# Designing a minibinder for a 4Fe-4S binding domain protein

The target is a 4Fe-4S binding domain protein from Selenomonadaceae.

Target sequence: MKPHQLGFQIDLSRCIGCHACVNACNHKHAGIHTVFRHLKTVKDSHDCLTLACNHCAAPECIRVCPSHCYSKLRNGIVIHHSTACTGCGRCVGACPFHAPRLLPQTKKVDKCDLCWDRLQQDLPPACVNACLMGALRLVDMRTVPPDLRQMADSYAMTTFTRPSICILPAQPTTCFWRTEEHHDHN

Starting binder sequence: DLEEKLEPLVIAAFKEIKASIKSDEEKAQKRLETFIRLLARYLGEDEEKVREIIIRIMRRHRRLLQ

The predicted pose of the binder on its target:
Amino acid sequence: MKPHQLGFQIDLSRCIGCHACVNACNHKHAGIHTVFRHLKTVKDSHDCLTLACNHCAAPECIRVCPSHCYSKLRNGIVIHHSTACTGCGRCVGACPFHAPRLLPQTKKVDKCDLCWDRLQQDLPPACVNACLMGALRLVDMRTVPPDLRQMADSYAMTTFTRPSICILPAQPTTCFWRTEEHHDHN
Amino acid sequence: DLEEKLEPLVIAAFKEIKASIKSDEEKAQKRLETFIRLLARYLGEDEEKVREIIIRIMRRHRRLLQ
């Protein structure tokens, strides 16, 4: 398999908010007291959106790092190499998702690496593996239809970095011809 | 109605699993996998259909998992 731009598909209709993906990420990265993956409540709804680094096509973290600690792999994964990291925090501030985290134990930055070590062993990312409801999946963004990428805009996600995320809505709001709650909200 | 009959069972299963989700995530995953597999066998249904039922129930009871 030669994926070009790996990312996450998140199906809001399947997410129950159980935090299994968050906890799996924390256990995989044992020895880190920060959470790389977290759940966000979708505005004006009860849906949960699981988020981590979006491994952007135009990553701000790479652009701003004065120590050149970042690389983008051929499969699209953005990797932080901590050896030269000074902990300056420029990438934390420049990332519109604040995905890089300054770790108190090391005084260096770290973030989601898409579990690259697991992928090299043909294993899914820990968060994907933990999601038994099928809400969180690994995808190649080249295969994602443009309209599904546009749905990320509908969830008020910044797109100037071209984040590698695809969000499937909990209900097709464009397909509802009437309010199913009750008629008073028409 | 299958979903209505299963609702108390699903809620009870997630209350039990909730405590281990943070502290022993692999055990919680295994328990949930086993629950889905056994329920599918008992009902004579696909595991995917059982997951869809669980999703609908637990989306109505999201506060349980807070």
């Amino acid at each position: 398999m030669k994926p070009h731009q790996l990312g996450f598909q998140i199906d809001l209709s399947r997410c129950i908010g159980c935090h299994a993906c968050v906890n799996a990420c924390n256990h995989k990265h044992a020895g880190i007291h920060t959470v790389f993956r977290h759940l966000k409540t979708v505005k004006d709804s009860h849906d949960c959106l699981t988020l981590a680094c979006n491994h952007c096509a135009a990553p701000e973290c790479i652009r701003v790092c004065p120590s050149h600690c970042y690389s983008k792999l051929r499969n699209g994964i953005v990797i932080h190499h901590s050896t030269a990291c000074t902990g300056c925090g420029r990438c934390v501030g420049a990332c519109p998702f604040h995905a890089p985290r300054l770790l108190p134990q090391t005084k260096k930055v770290d973030k989601c690496d898409l579990c690259w070590d697991r992928l090299q062993q043909d294993l899914p990312p820990a968060c994907v593996n933990a999601c038994l409801m099928g809400a969180l999946r690994l995808v190649d963004m080249r295969t994602v239809p443009p309209d599904l990428r546009q749905m990320a805009d509908s969830y008020a996600m910044t797109t100037f970095t071209r984040p590698s995320i695809c969000i499937l809505p909990a209900q097709p709001t464009t397909c509802f011809w009437r309010t199913e709650e009750h008629h008073d909200h028409n | 109605d299958l979903e209505e009959k299963l609702e108390p069972l699903v809620i009870a299963a997630f209350k039990e699993i909730k405590a281990s989700i943070k502290s022993d995530e692999e055990k919680a995953q295994k328990r949930l996998e086993t629950f889905i597999r056994l329920l599918a066998r008992y009902l004579g249904e696909d595991e995917e259909k059982v997951r869809e039922i669980i999703i609908r129930i637990m989306r109505r009871h999201r506060r349980l998992l807070q």

All structures here are computed, so every effect on binding is a prediction rather than a measurement.

## Binder helices 2 and 3, near target L132 and M133

The first candidate changes I to W at position 55 of the binder, and predicted affinity is much lower. In helix 3, I55 sits against target R14, I16 and M133, whereas the tryptophan version cannot be placed reliably on the target. The large indole ring probably does not fit a space that suits isoleucine. The starting design remains the best so far.

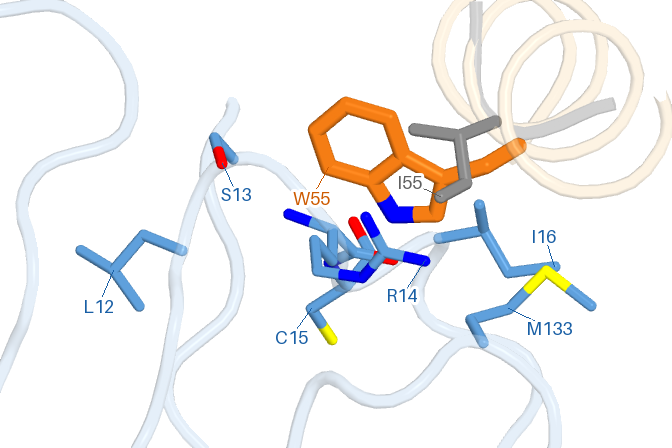
I to W at position 55, overlaid on the earlier pose, with the old side chain in gray, the new one in orange and target residues, including R14, I16 and M133, in blue. The close-ups each come from a single predicted structure, whose polar contacts are dashed; the text counts only contacts that most of the models share.

Changing Q to R at position 29 is predicted to strengthen binding. The helix 2 glutamine rests against target A130, while the arginine only grazes target N129 and L132. Elsewhere, binder F14 gains contact with target M133, and binder I21 with target A20 and L132, although binder I55 and L65 lose target I16 and G17, respectively. The benefit may therefore come from a shift in how the whole binder sits. This candidate becomes the best design so far.

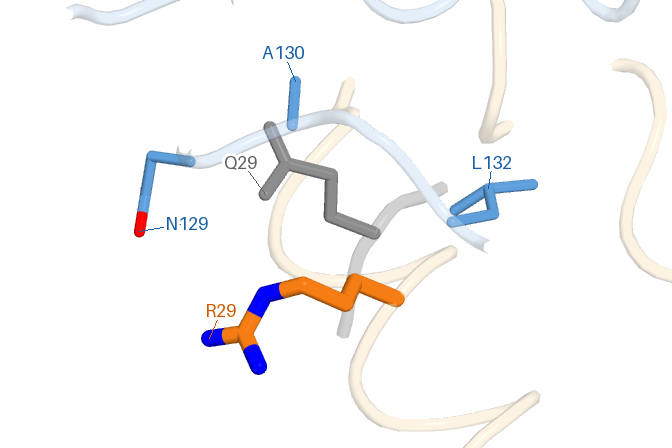
Q to R at position 29, beside target N129, A130 and L132.

## The binder's C-terminal loop

With R to I at position 63, predicted binding is far weaker. Binder R63 has no lasting contact with the target, yet the mutant finds no dependable binding position. The contacts do not explain this loss, and the arginine stays.

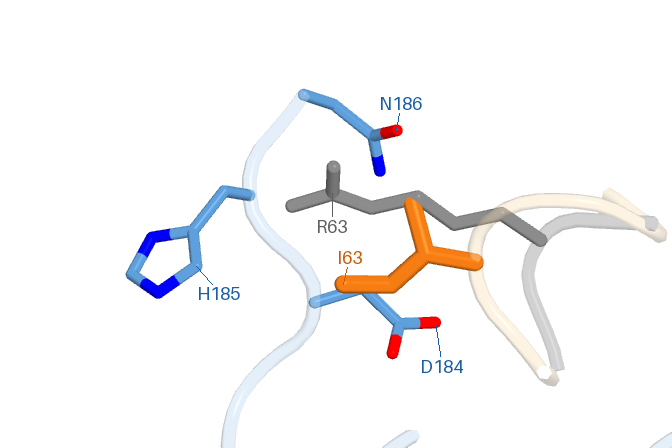
R to I at position 63, overlaid on the earlier pose near target D184, H185 and N186.

Next door, R to V at position 62 is expected to reduce affinity sharply. Binder R62 lies against target I16, H46 and C48 and hydrogen-bonds to the backbone of H46. With valine, no convincing complex emerges. A short, branched side chain probably cannot span this patch, and the mutation is dropped.

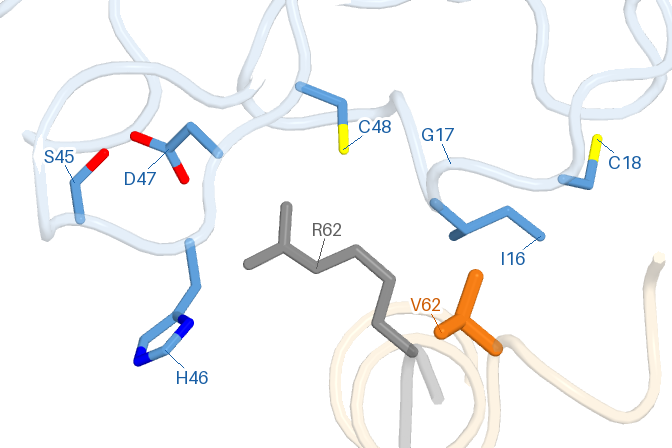
R to V at position 62, with target I16, H46 and C48 among the surrounding residues.

## Around the start of helix 2, and the loop near target I16

The next candidate combines S to N at position 23 with D to E at position 24, and its predicted affinity is higher. Binder residue 23 only brushes target H27 before and after, and binder residue 24 has no consistent partner in either form. The differences appear elsewhere: binder R29 gains a hydrogen bond to target N129, binder E25 reaches target A20, and binder I55 recovers target I16, while binder F14 loses target M133. The pair may adjust the turn between helices 1 and 2, but neither mutation can be credited alone. Both are carried forward.

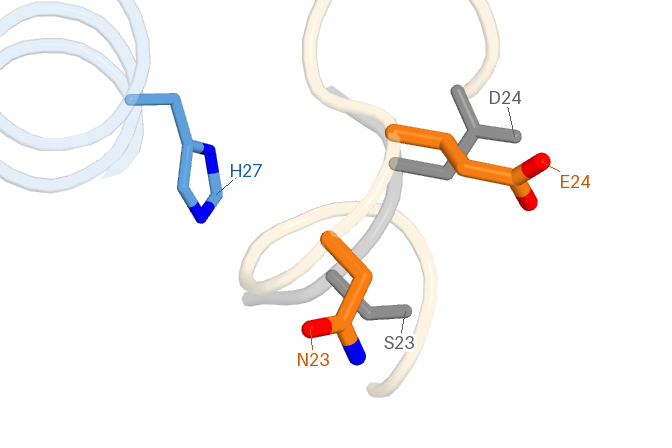
S to N at position 23 and D to E at position 24, shown with target H27.

Pairing A to E at position 28 with L to Y at position 65 is predicted to weaken binding greatly. Binder A28 lightly touches target L132, and binder L65 leans on target I16 and C18; the double mutant has no trustworthy placement. A charge beside a leucine could be costly, as could a bulkier ring in the loop, but the two effects cannot be separated. Neither mutation is kept.

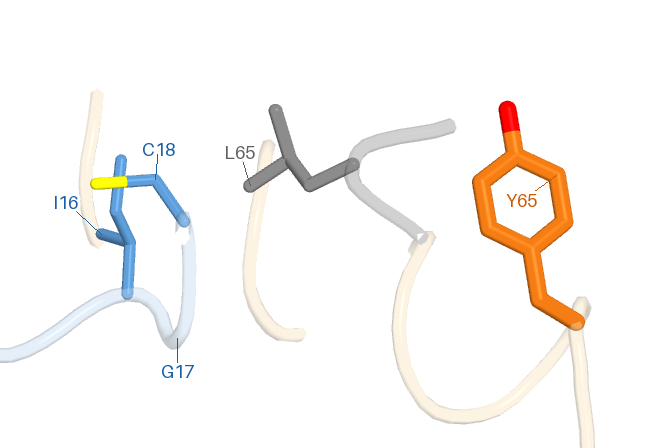
L to Y at position 65, overlaid on the earlier pose beside target I16, G17 and C18.

For E to R at position 25, predicted affinity is much lower. Binder E25 nestles among target A20, N23, A24 and A130, with hydrogen bonds to target H27 and the backbone of target A24. The arginine version does not settle into a reliable complex. Its length, its positive charge or both may be poorly suited to this alanine-rich surface, so glutamate remains.

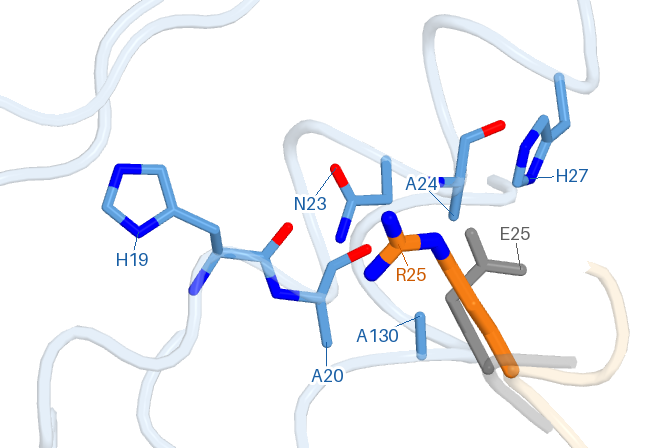
E to R at position 25, overlaid on the earlier pose among target A20, N23, A24, H27 and A130.

E to I at position 25 leaves predicted binding about the same. Isoleucine keeps the contacts with target N23, A24 and A130, but gives up target A20 and the hydrogen bonds. This suggests that nonpolar contact can make up for the lost polar interactions. The best design so far is unchanged.

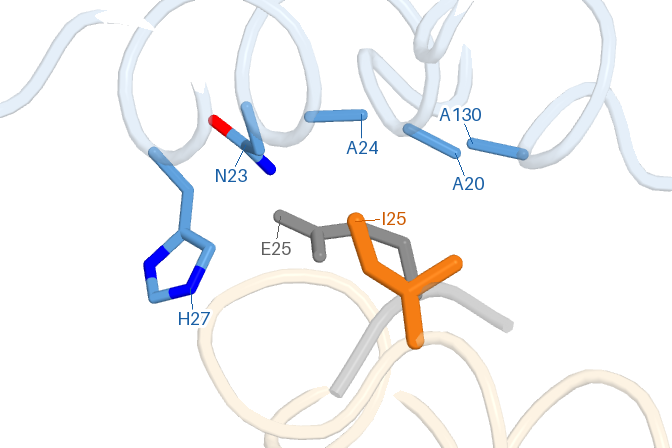
E to I at position 25, facing target A20, N23, A24, H27 and A130.

## The end of helix 3 and the adjoining loop

R to V at position 62 returns, now on the design carrying the mutations at positions 23 and 24, and predicted binding is weaker. Here the arginine contacts target I16 and C48 and hydrogen-bonds to the backbone of target H46. Valine manages only a glancing touch on I16, which supports the idea that this position needs reach. The arginine is retained.

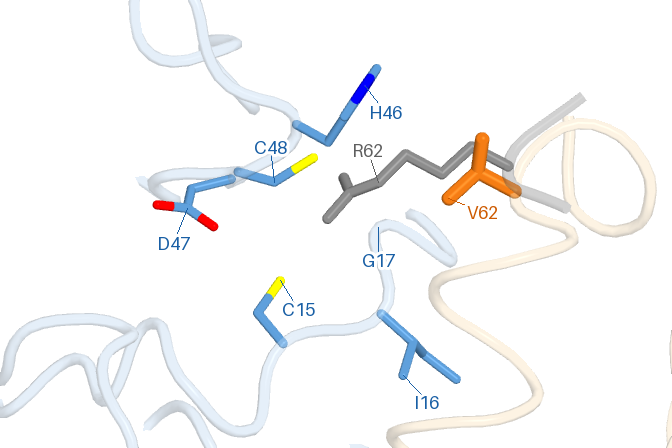
R to V at position 62, near target I16, H46, D47 and C48.

Mutating M to I at position 58 is expected to reduce affinity substantially. Binder M58 lies against target I16, and with isoleucine the binder's position becomes uncertain. Both residues are hydrophobic, so shape is the likelier issue: methionine is slender and flexible, while isoleucine branches close to the backbone. Methionine stays.

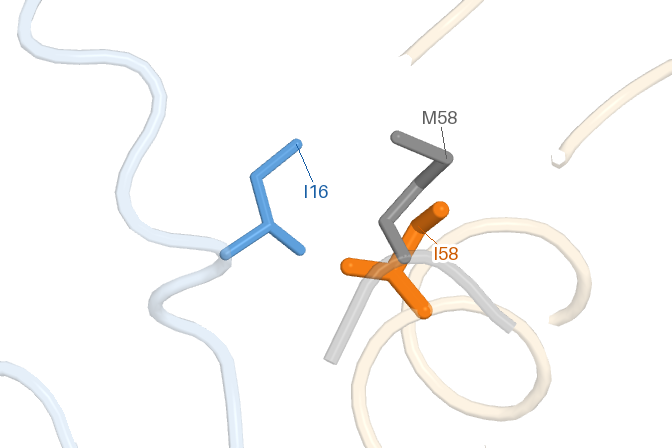
M to I at position 58, next to target I16.

## Helices 1 and 2, near target I16 and A24

A candidate with F to I at position 14 and E to L at position 25 has far lower predicted affinity. Binder F14 contacts target I16, and binder E25 occupies the patch around target A24, but no dependable arrangement is found once both change. Since isoleucine is tolerated at position 25, suspicion falls on the loss of the aromatic ring at position 14. Leucine has a different shape from isoleucine, however, and neither mutation is tested alone. Both are discarded.

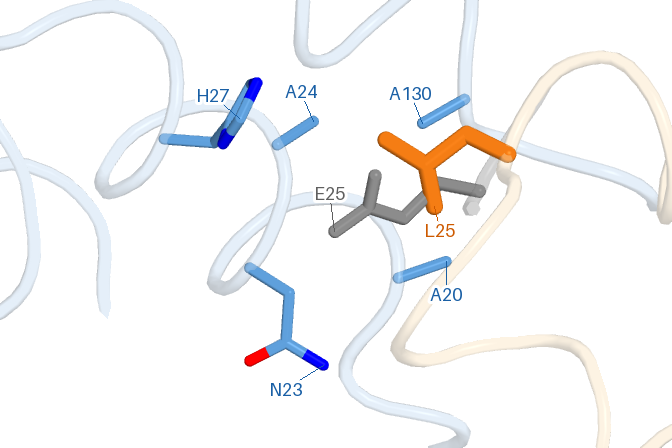
E to L at position 25, with target A20, N23, A24, H27 and A130.

E to P at position 25 is expected to enhance affinity. Proline preserves the contacts with target A20, N23, A24 and A130 without the glutamate's hydrogen bonds, and binder R29 gains contact with target A130. Position 25 begins helix 2, a place where proline's restricted backbone is often comfortable. The compact ring may steady the start of the helix while fitting the small alanine side chains, including target A20, which isoleucine misses. This is now the best design so far.

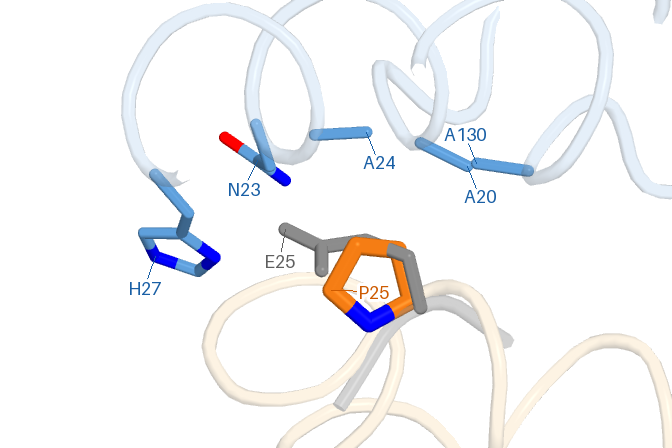
E to P at position 25, shown against target A20, N23, A24, H27 and A130.

## Charged positions on helix 3, and the loop beyond

With K to E at position 49, predicted affinity is essentially unchanged. Neither side chain makes a persistent contact with the target, which probably explains why reversing the charge matters so little. The mutation is not adopted.

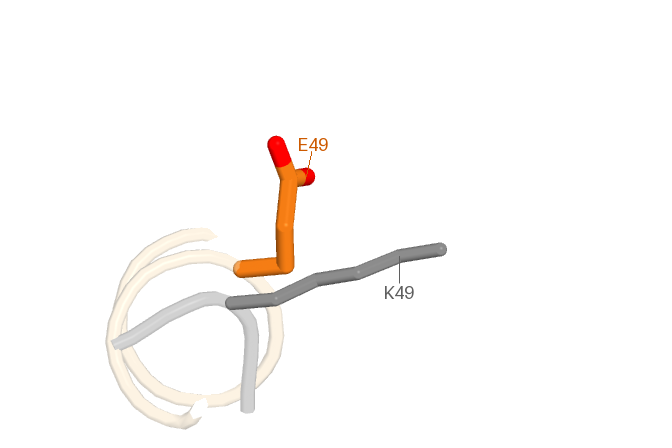
K to E at position 49, with no target residue close enough to draw.

Together, E to R at position 48 and L to F at position 65 make little difference to predicted binding. Binder E48 forms a salt bridge with target R14, and the arginine replacing it has no regular partner. Phenylalanine keeps the leucine's contacts with target I16 and C18 and adds target G17. A loss and a gain may cancel, or both may be minor. The best design so far keeps E48 and L65.

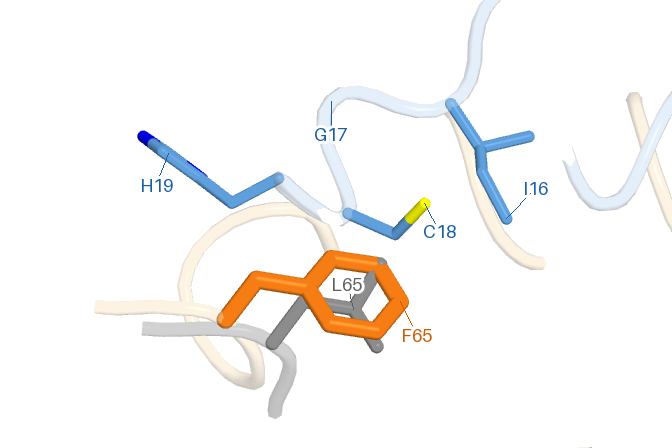
L to F at position 65, alongside target I16, G17, C18 and H19.

After E to K at position 52 and R to Y at position 62, predicted affinity stays about level. Binder residue 52 has no sustained target contact in either form. Binder R62 touches target H46 and C48 and hydrogen-bonds to the H46 backbone, while tyrosine simply rests against H46. Set beside the valine results, this suggests that reaching H46 matters more than the hydrogen bond, although the second mutation clouds the comparison. Neither is carried forward.

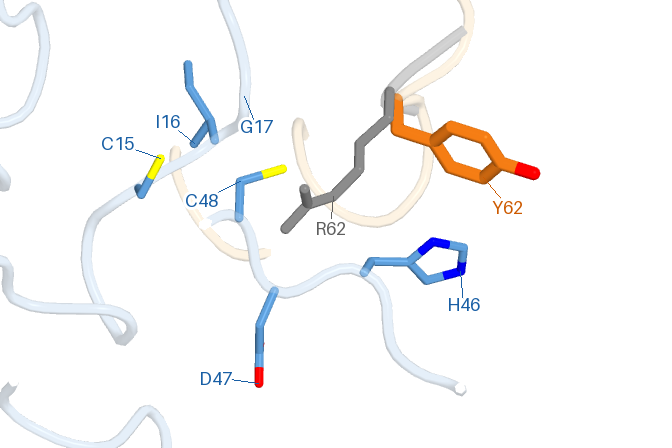
R to Y at position 62, with nearby target residues including I16, H46 and C48.

## Helices 1 and 2, near target H27 and M133

Combining N to Q at position 23 with L to M at position 32 gives roughly the same predicted binding. Either amide at binder position 23 just skims target H27. Binder L32 contacts target L132 and M133, whereas methionine keeps only M133. Both swaps preserve the general chemistry of the side chain, which may be why they are tolerated, but neither is kept.

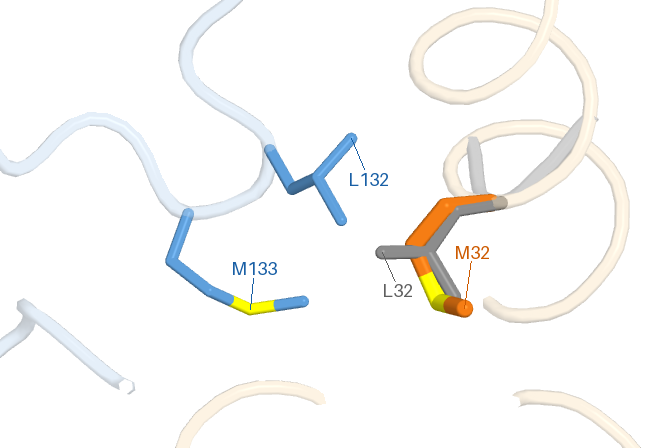
L to M at position 32, beside target L132 and M133.

## The whole interface

The best design overall carries S to N at position 23, D to E at position 24, E to P at position 25 and Q to R at position 29. Its predicted binding is much stronger than that of the starting design, and its interface is modeled with confidence.

Final binder sequence: DLEEKLEPLVIAAFKEIKASIKNEPEKARKRLETFIRLLARYLGEDEEKVREIIIRIMRRHRRLLQ

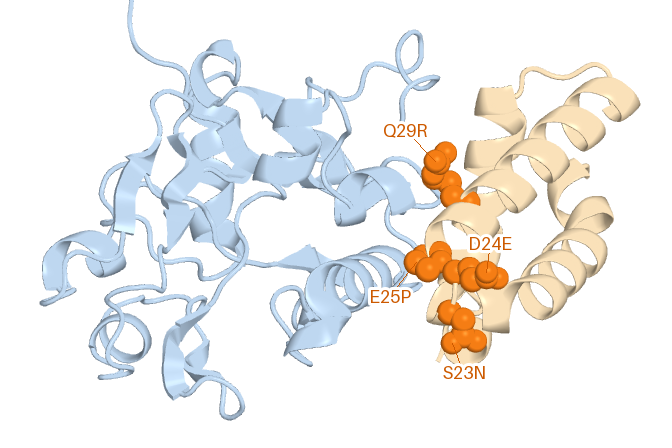
The final complex, with the target in pale blue, the binder in pale orange and the side chains that differ from the start as orange spheres.

The predictions favor a binder that covers target I16, L132 and M133 with well-fitted hydrophobic side chains. Binder F14, I55, M58 and L65 gather around target I16, while binder I21, L32 and I55 meet target L132 or M133. At the start of helix 2, they favor proline at position 25 against the target's alanine-rich patch, and arginine at position 29, which ends up hydrogen-bonded to target N129. The preceding turn does better with binder N23 and E24, judged as a pair.

Polar contacts complete the modeled interface. Binder R59 forms a salt bridge with target D47 and hydrogen-bonds to the target backbone at L12 and C15, and binder R51 does the same with the backbone of target L132, though neither position is tested. Binder E48 pairs with target R14 but may be replaceable. Position 62 appears to need a side chain long enough to reach target H46, such as arginine or tyrosine.

The predictions argue against tryptophan at binder position 55, isoleucine at 58, valine at 62 and arginine at 25. They also disfavor isoleucine at 14 combined with leucine at 25, and glutamate at 28 combined with tyrosine at 65. Isoleucine at 63 is disfavored as well, so a residue without steady target contacts is not necessarily free to change.